A phenylalanine on one helix of the Bacillus abortive phage infection protein marked this site, lying between a set of strands and a helical face rich in charged side chains. The binder was an antibody Fv. All structures and binding changes described here came from computation, and none was observed in an experiment.

Target: MDKELANTILDQLKNGEIKEYVVTKDVFYTFREVVVNREDFKHFIGNAQRGGQVIYTYSETPRS

Starting design: VH: EVQLVESGAEVKKPGSSVKVSCKASGDTFSAAETSWVRQAPGQGLEWMGGILPFLDITNYAQKFQGRVTITADESTSTAYMELSSLRSEDTAVYYCARNELNNEDYVIENGALNVWGQGTTVTVSS VL: QSALTQPASVSGSLGQSVTISCTGSSSDIYIRREVSWYQQHPGKAPNLMIYDDKRSSGVSNRFSGSKSGNTASLTISGLQAEDEADYYCSSMGPFFIIVFGGGTKLTVL

A model of the two together, with the target as the first chain:
């Protein structure tokens, strides 16, 4: 996982090309760092799952 | 409502270790970050590190790197902080704290700690 | 060391307003980084008052937070004696690193 790929995935979530993306332990730090540096970061919701995964989705209403 | 209960006060000698526990009541799902924050007498708050138990991800403040170990046991909803090679300047109150604001939706930028333990006093003296 | 600078003390009279500042680098305080504020009375654990521009549950509307450039501000209006406490700002840096300001003692005159 590199910064460019992470941004591509986030853009795909934003534009609806994908509905969700599963982030595993080995890429979590890189992915999260890319998310928090975006202007739209409050639109991305990470849902923690049992088994050590976070499912990211995009919401048109940003988290408050 | 989540409550955090820490283990009791400890008196330690220089060079020894201390392990403080932090038991969360309520939900056993450990998606929320648990942080450890200390406060020396008359001083400010100092973040030591944190853990996301379900991912087994820990992070430590650079100052404590190599001396602090943070772990968690999901089955008992308990986090632990162990500080080794104790010195007199490690005399402080040690808090555990959690972000329960977005427990169901993990929020990347939310570092707000809305639930705090009562604090554990650790005294390091000869 | 600490990247967040707060004044050591501020004071205000009963019923008036005070503002406590928290200044950091652009990587610590900008539009994408949430700033939180904590109140601490002597001998007690800190209590979350503000996260970003929101009040924590049960916090009076006399407390508000704002951000401009690299400076976050906590404003307390209608000062009451119970507001006398230590106040800390914090922000989350990359990789779950939390940074606290040095703290501000508020005296109510």

Numbering runs sequentially along each chain; H: and L: mark the binder's heavy and light chains, and target residues have no prefix. At the outset H:L52, H:L55, H:I57 and H:Y106 gathered around that phenylalanine, F28, while the light chain paired charges with E33, E39 and K42. Each candidate was made from the best design so far, called the template.

The first substitution, H:F54->I, replaced a CDR-H2 ring that rested against A48, G52 and V54. The predicted verdict was steady binding. The isoleucine could not be placed reliably, so whether it took over those contacts remained unclear.

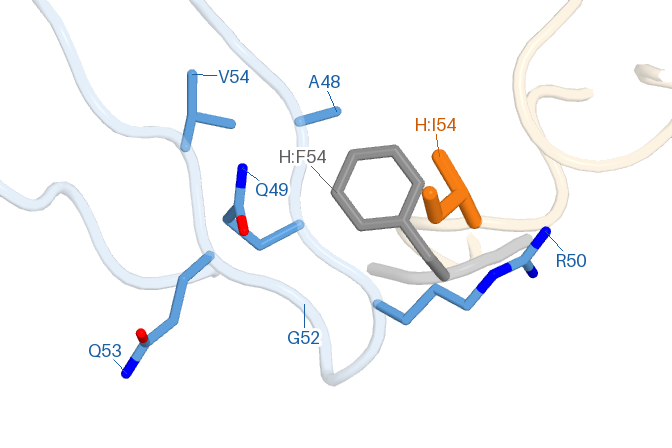
H:F54->I beside A48, G52 and V54, with the old side chain gray, the new one orange and target residues blue. Here and below, any dashes link polar atoms that lie close in one sampled model; only those that persist from model to model count as bonds in the text.

The next candidate combined H:T58->P, L:R33->F and L:F96->L. The threonine's backbone had hydrogen-bonded to Y29, the arginine had paired with E33, and the phenylalanine had lain against Y29 and R32. With these applied, binding was expected to persist unchanged. Proline only grazed Y29 and L:F33 found no lasting partner, but leucine kept the old ring's contacts, suggesting that this packing did not require aromaticity.

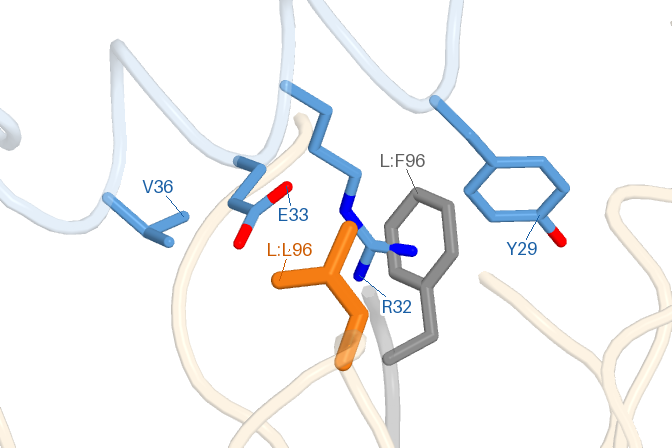
L:F96->L near Y29 and R32, with the old binder overlaid on the new pose.

H:Y106->D changed a CDR-H3 residue that touched F28 and bonded backbone to backbone with G46. Judged against the template, it conferred no appreciable change in predicted binding. The aspartate's position was uncertain, leaving this tolerance unexplained.

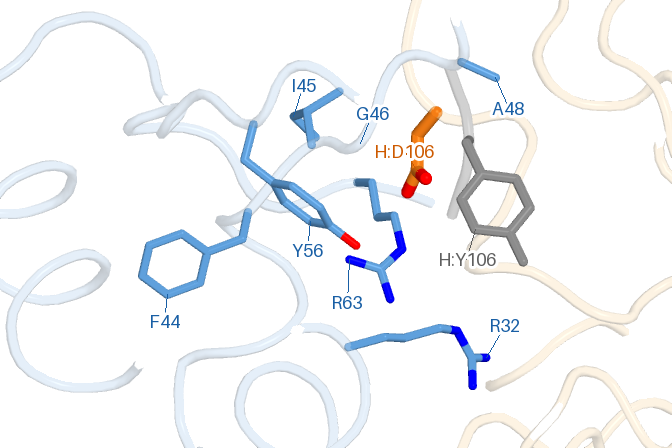
H:Y106->D with I45, G46 and A48.

H:E109->D and L:F95->K altered residues that leaned on V36 and Y29, respectively. In silico, affinity was on par with the template. Aspartate formed a salt bridge with R63 and lysine still lay along Y29, but CDR-H3 lost contacts elsewhere, including those with I45 and G46. Gains and losses may have cancelled.

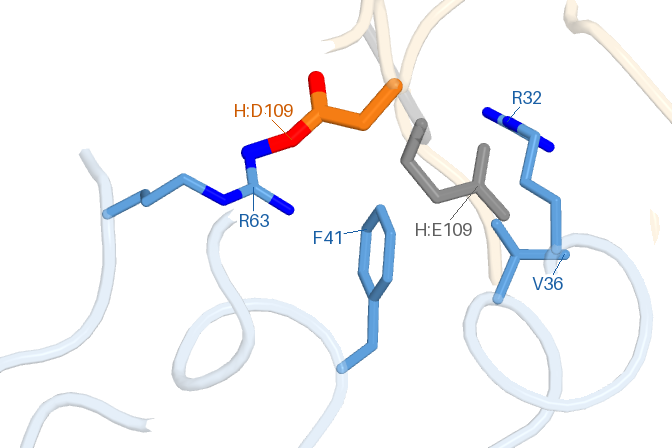
H:E109->D among R32, V36, F41 and R63.

L:I31->L exchanged isomers at a CDR-L1 position with no stable target contact. The modelled hold was neither firmer nor looser. No dependable pose emerged, though little change seemed reasonable for so mild a substitution.

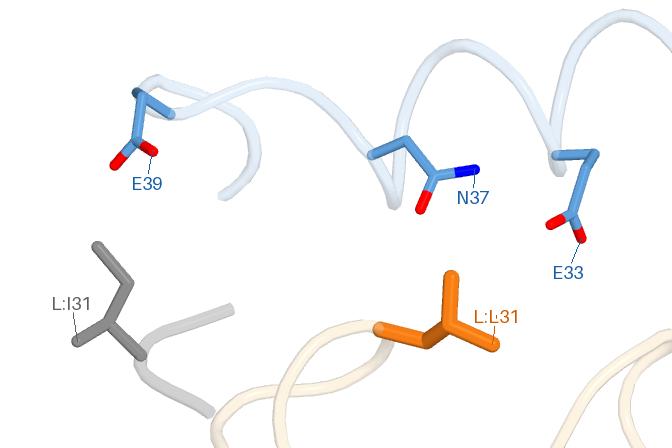
L:I31->L near E33, N37 and E39, with the candidate overlaid on the earlier pose.

H:F54->I was then paired with H:Y106->P, removing both the ring against A48, G52 and V54 and the ring against F28. The computed verdict was again steady. Neither new residue could be located with confidence, so the contacts offered no explanation.

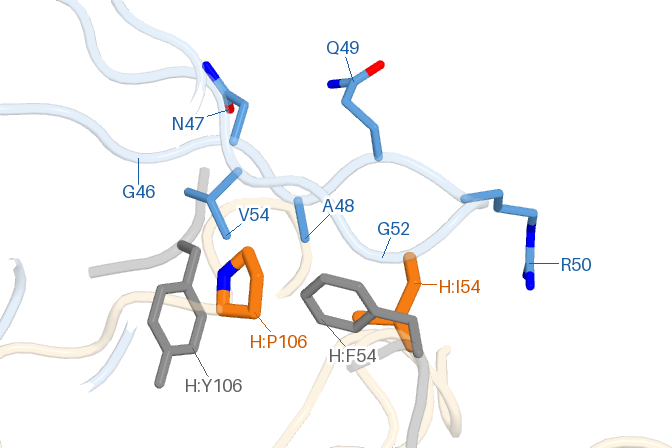
H:F54->I and H:Y106->P with G46, A48, G52 and V54.

L:R32->Q removed a charge that paired with E39, on a side chain that also touched N37 and bonded to its backbone. With glutamine there, binding was expected to stay much the same. It made no persistent contact, but H:L55 reached V54 and H:Y106 reached N47, perhaps in compensation.

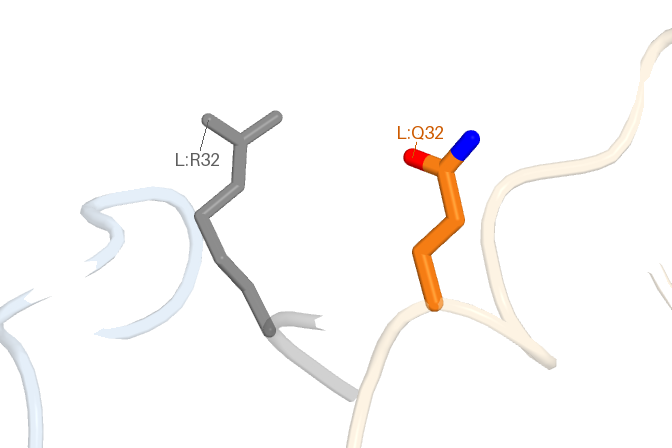
L:R32->Q, with the old binder overlaid on the new pose and no target residue near enough to draw.

H:F54->N, L:Y30->T and L:R33->L together replaced the ring against A48, G52 and V54, an unengaged tyrosine, and the partner of E33. They conferred no clear change in predicted binding. In a shifted pose, asparagine met Q49 and R50 and made a backbone bond with G52, leucine met V36 and F41, and threonine stayed free. Lost contacts with K25, F28 and G46 may have offset these gains.

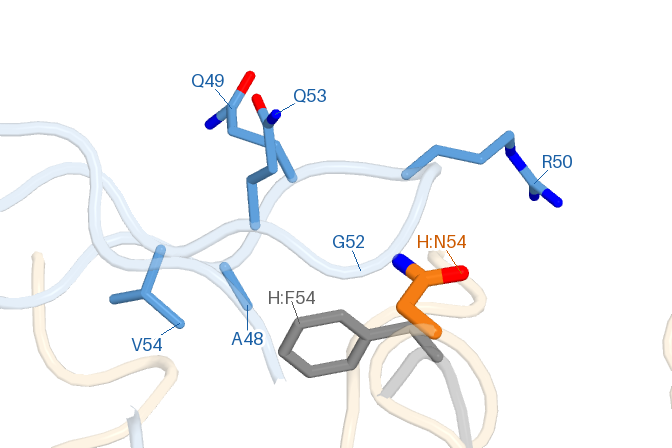
H:F54->N beside Q49, R50 and G52.

H:I57->Q and L:R33->S put neutral polar groups in place of an isoleucine nestled against K25, F28 and Y29 and the arginine paired with E33. Computed affinity was level with the template's. Both placements were too uncertain to suggest why.

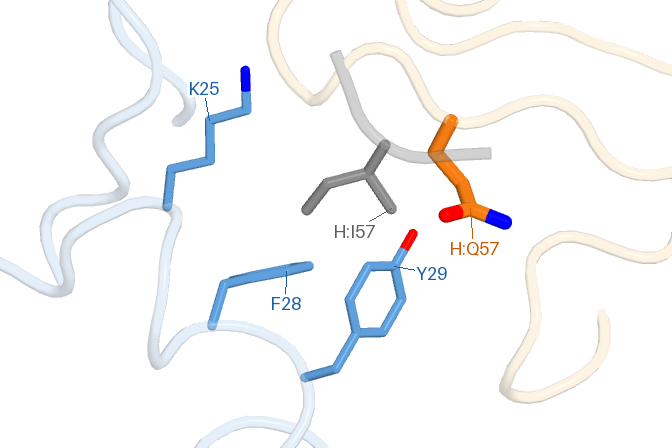
H:I57->Q with K25, F28 and Y29.

L:R33->S alone also gave up the E33 salt bridge. The predicted hold was no tighter or weaker. Serine merely brushed F41, and the pose moved, with H:N59 bonding to Y29 and H:Y106 to the A48 backbone as other packing was lost. The E33 pairing appeared dispensable.

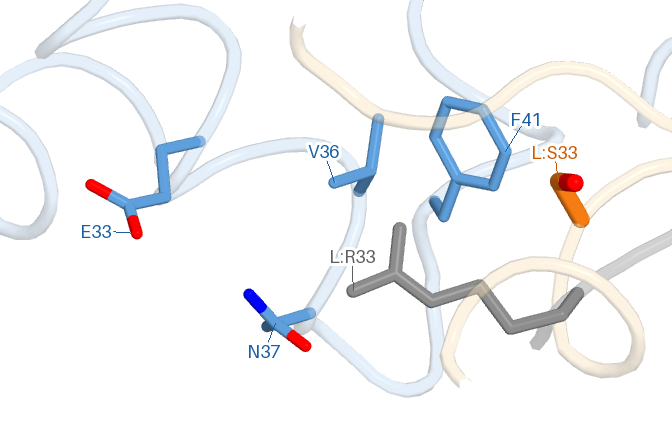
L:R33->S near E33, V36 and F41.

H:E100->R, H:I108->V and H:G111->F all fell in CDR-H3, where only the isoleucine among them had a steady partner, R32. The predicted verdict was improved binding, and this candidate became the template. The pose shifted: valine settled against F28, G46 and V54, its backbone bonding to R32 and to the backbone of G46, which H:Y106 released. Arginine bonded to the S64 backbone, while H:F111 had no lasting contact. A compact, strand-favoring valine plausibly suited the strand edge, but no substitution could be credited alone.

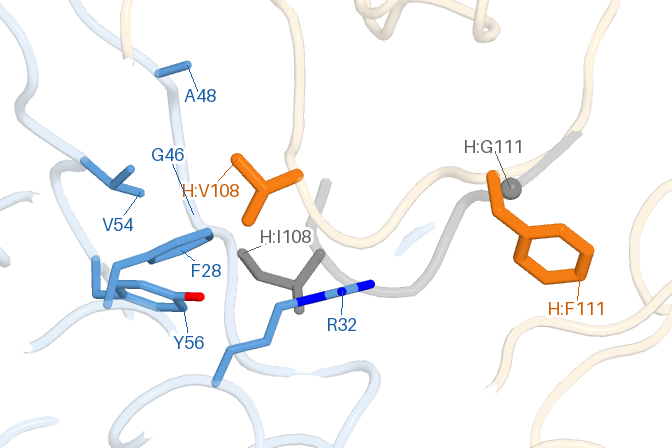
H:I108->V and H:G111->F with F28, R32, G46 and V54, the old binder overlaid on the new pose.

H:L55->W enlarged a leucine that now fitted among F28, G52, Q53 and V54. With it applied, binding was expected to weaken greatly. No reliable pose was found; the likeliest reading was that the indole was too bulky for the space.

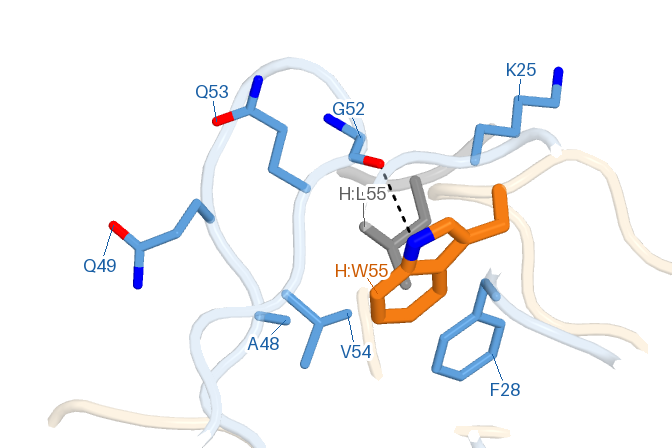
H:L55->W among F28, G52, Q53 and V54.

H:V108->H replaced the valine that touched F28 and V54 and bonded to G46 and R32. Judged against the template, it conferred diminished predicted binding. Histidine's placement was unresolved, but a larger, polar ring probably fitted this nonpolar patch poorly.

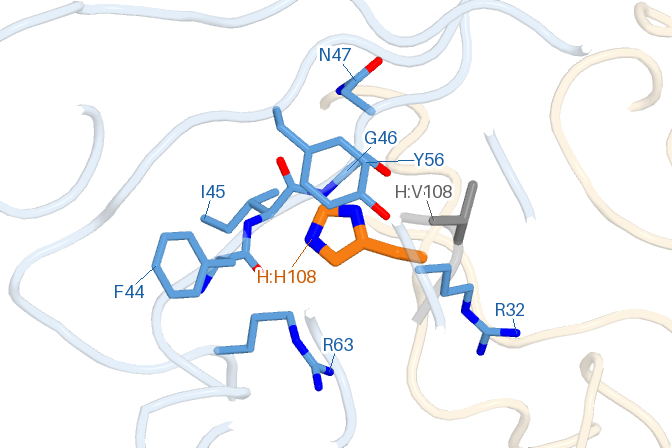
H:V108->H near R32, G46 and Y56, with the candidate overlaid on the earlier pose.

L:R33->N shortened an arginine that, in the current pose, bonded to the backbones of V36 and R38, lay against E39 and F41, and formed a salt bridge with E39. In silico, affinity declined relative to the template. Asparagine only skimmed V36 and F41, presumably lacking the reach and charge. Replacements here had been tolerated in the starting design, so the arginine's value seemed to depend on the pose.

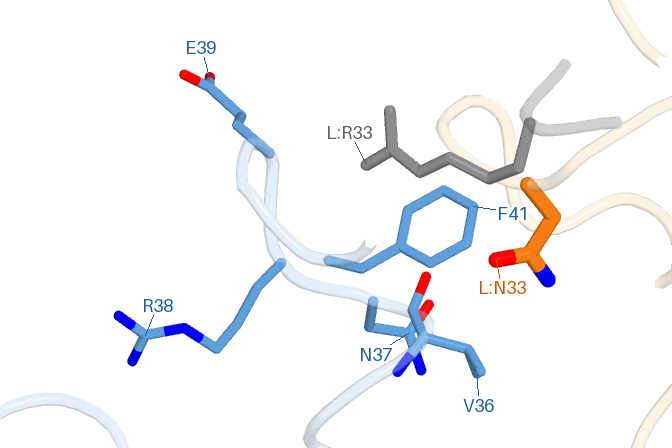
L:R33->N with V36, R38, E39 and F41.

L:F95->K returned on its own, at a CDR-L3 position whose backbone now bonded to E33. The modelled hold was firmer, and the substitution was carried forward. Lysine made no stable contact, while H:L55 gained A48 and H:I57 lost Y29, changes that did not clearly explain the result. Its earlier, neutral appearance had involved a different template and an accompanying substitution.

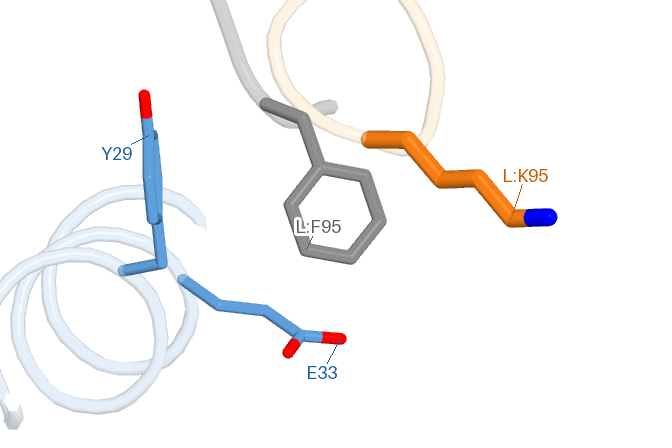
L:F95->K near Y29 and E33.

H:L52->R and H:Y106->N changed a leucine by now without a steady partner and a tyrosine that touched A48 and paired with its backbone. The computed verdict was improved binding, and both entered the template. Asparagine kept the backbone pairing and added packing and a hydrogen bond with N47, while arginine just reached A48. Elsewhere L:Y51 met S64, and H:V108 lost its bond to R32. Matching amides at N47 may have helped, though the substitutions were not tested separately.

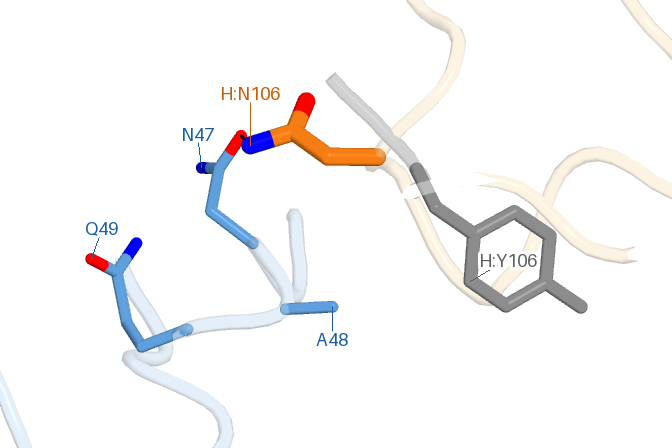
H:Y106->N beside N47, A48 and Q49.

That candidate was the best overall, carrying H:L52->R, H:E100->R, H:Y106->N, H:I108->V, H:G111->F and L:F95->K. It was predicted to bind far better than the starting design, with moderate confidence in the modelled interface.

Final design: VH: EVQLVESGAEVKKPGSSVKVSCKASGDTFSAAETSWVRQAPGQGLEWMGGIRPFLDITNYAQKFQGRVTITADESTSTAYMELSSLRSEDTAVYYCARNRLNNEDNVVENFALNVWGQGTTVTVSS VL: QSALTQPASVSGSLGQSVTISCTGSSSDIYIRREVSWYQQHPGKAPNLMIYDDKRSSGVSNRFSGSKSGNTASLTISGLQAEDEADYYCSSMGPKFIIVFGGGTKLTVL

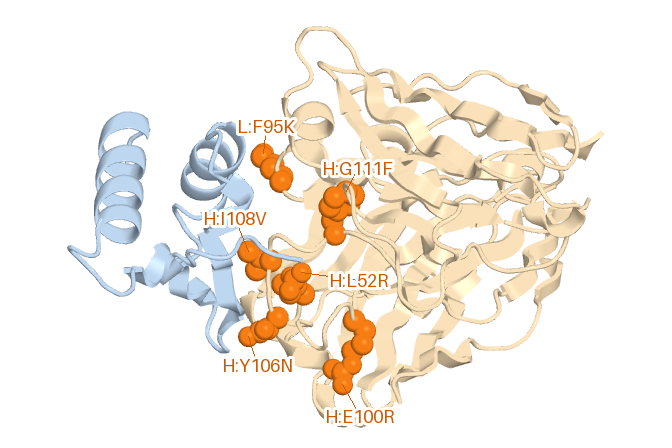
The final complex, with the target pale blue, the binder pale orange and side chains that differ from the start as orange spheres.

The predictions favored a binder that covered F28 and V54 with modest aliphatic side chains, leucine at H:55 and valine at H:108, with H:I57 and L:F96 also against F28. Along the strand edge, they favored backbone pairing from H:108 to G46 and from H:106 to A48, with a small amide at H:106 able to meet N47. On the helical side, the final pose called for a long, positive side chain at L:33 to reach E39 and the neighboring backbone, and lysine was preferred to phenylalanine at L:95, where it ended up against Y29. Acidic residues completed the rim, H:D56 at K25, H:E74 at R50, and L:E34 and L:D52 at K42, although none was varied. In that pose, the predictions argued against a bulky ring at H:55 above all, and also against histidine at H:108 and a short, neutral side chain at L:33.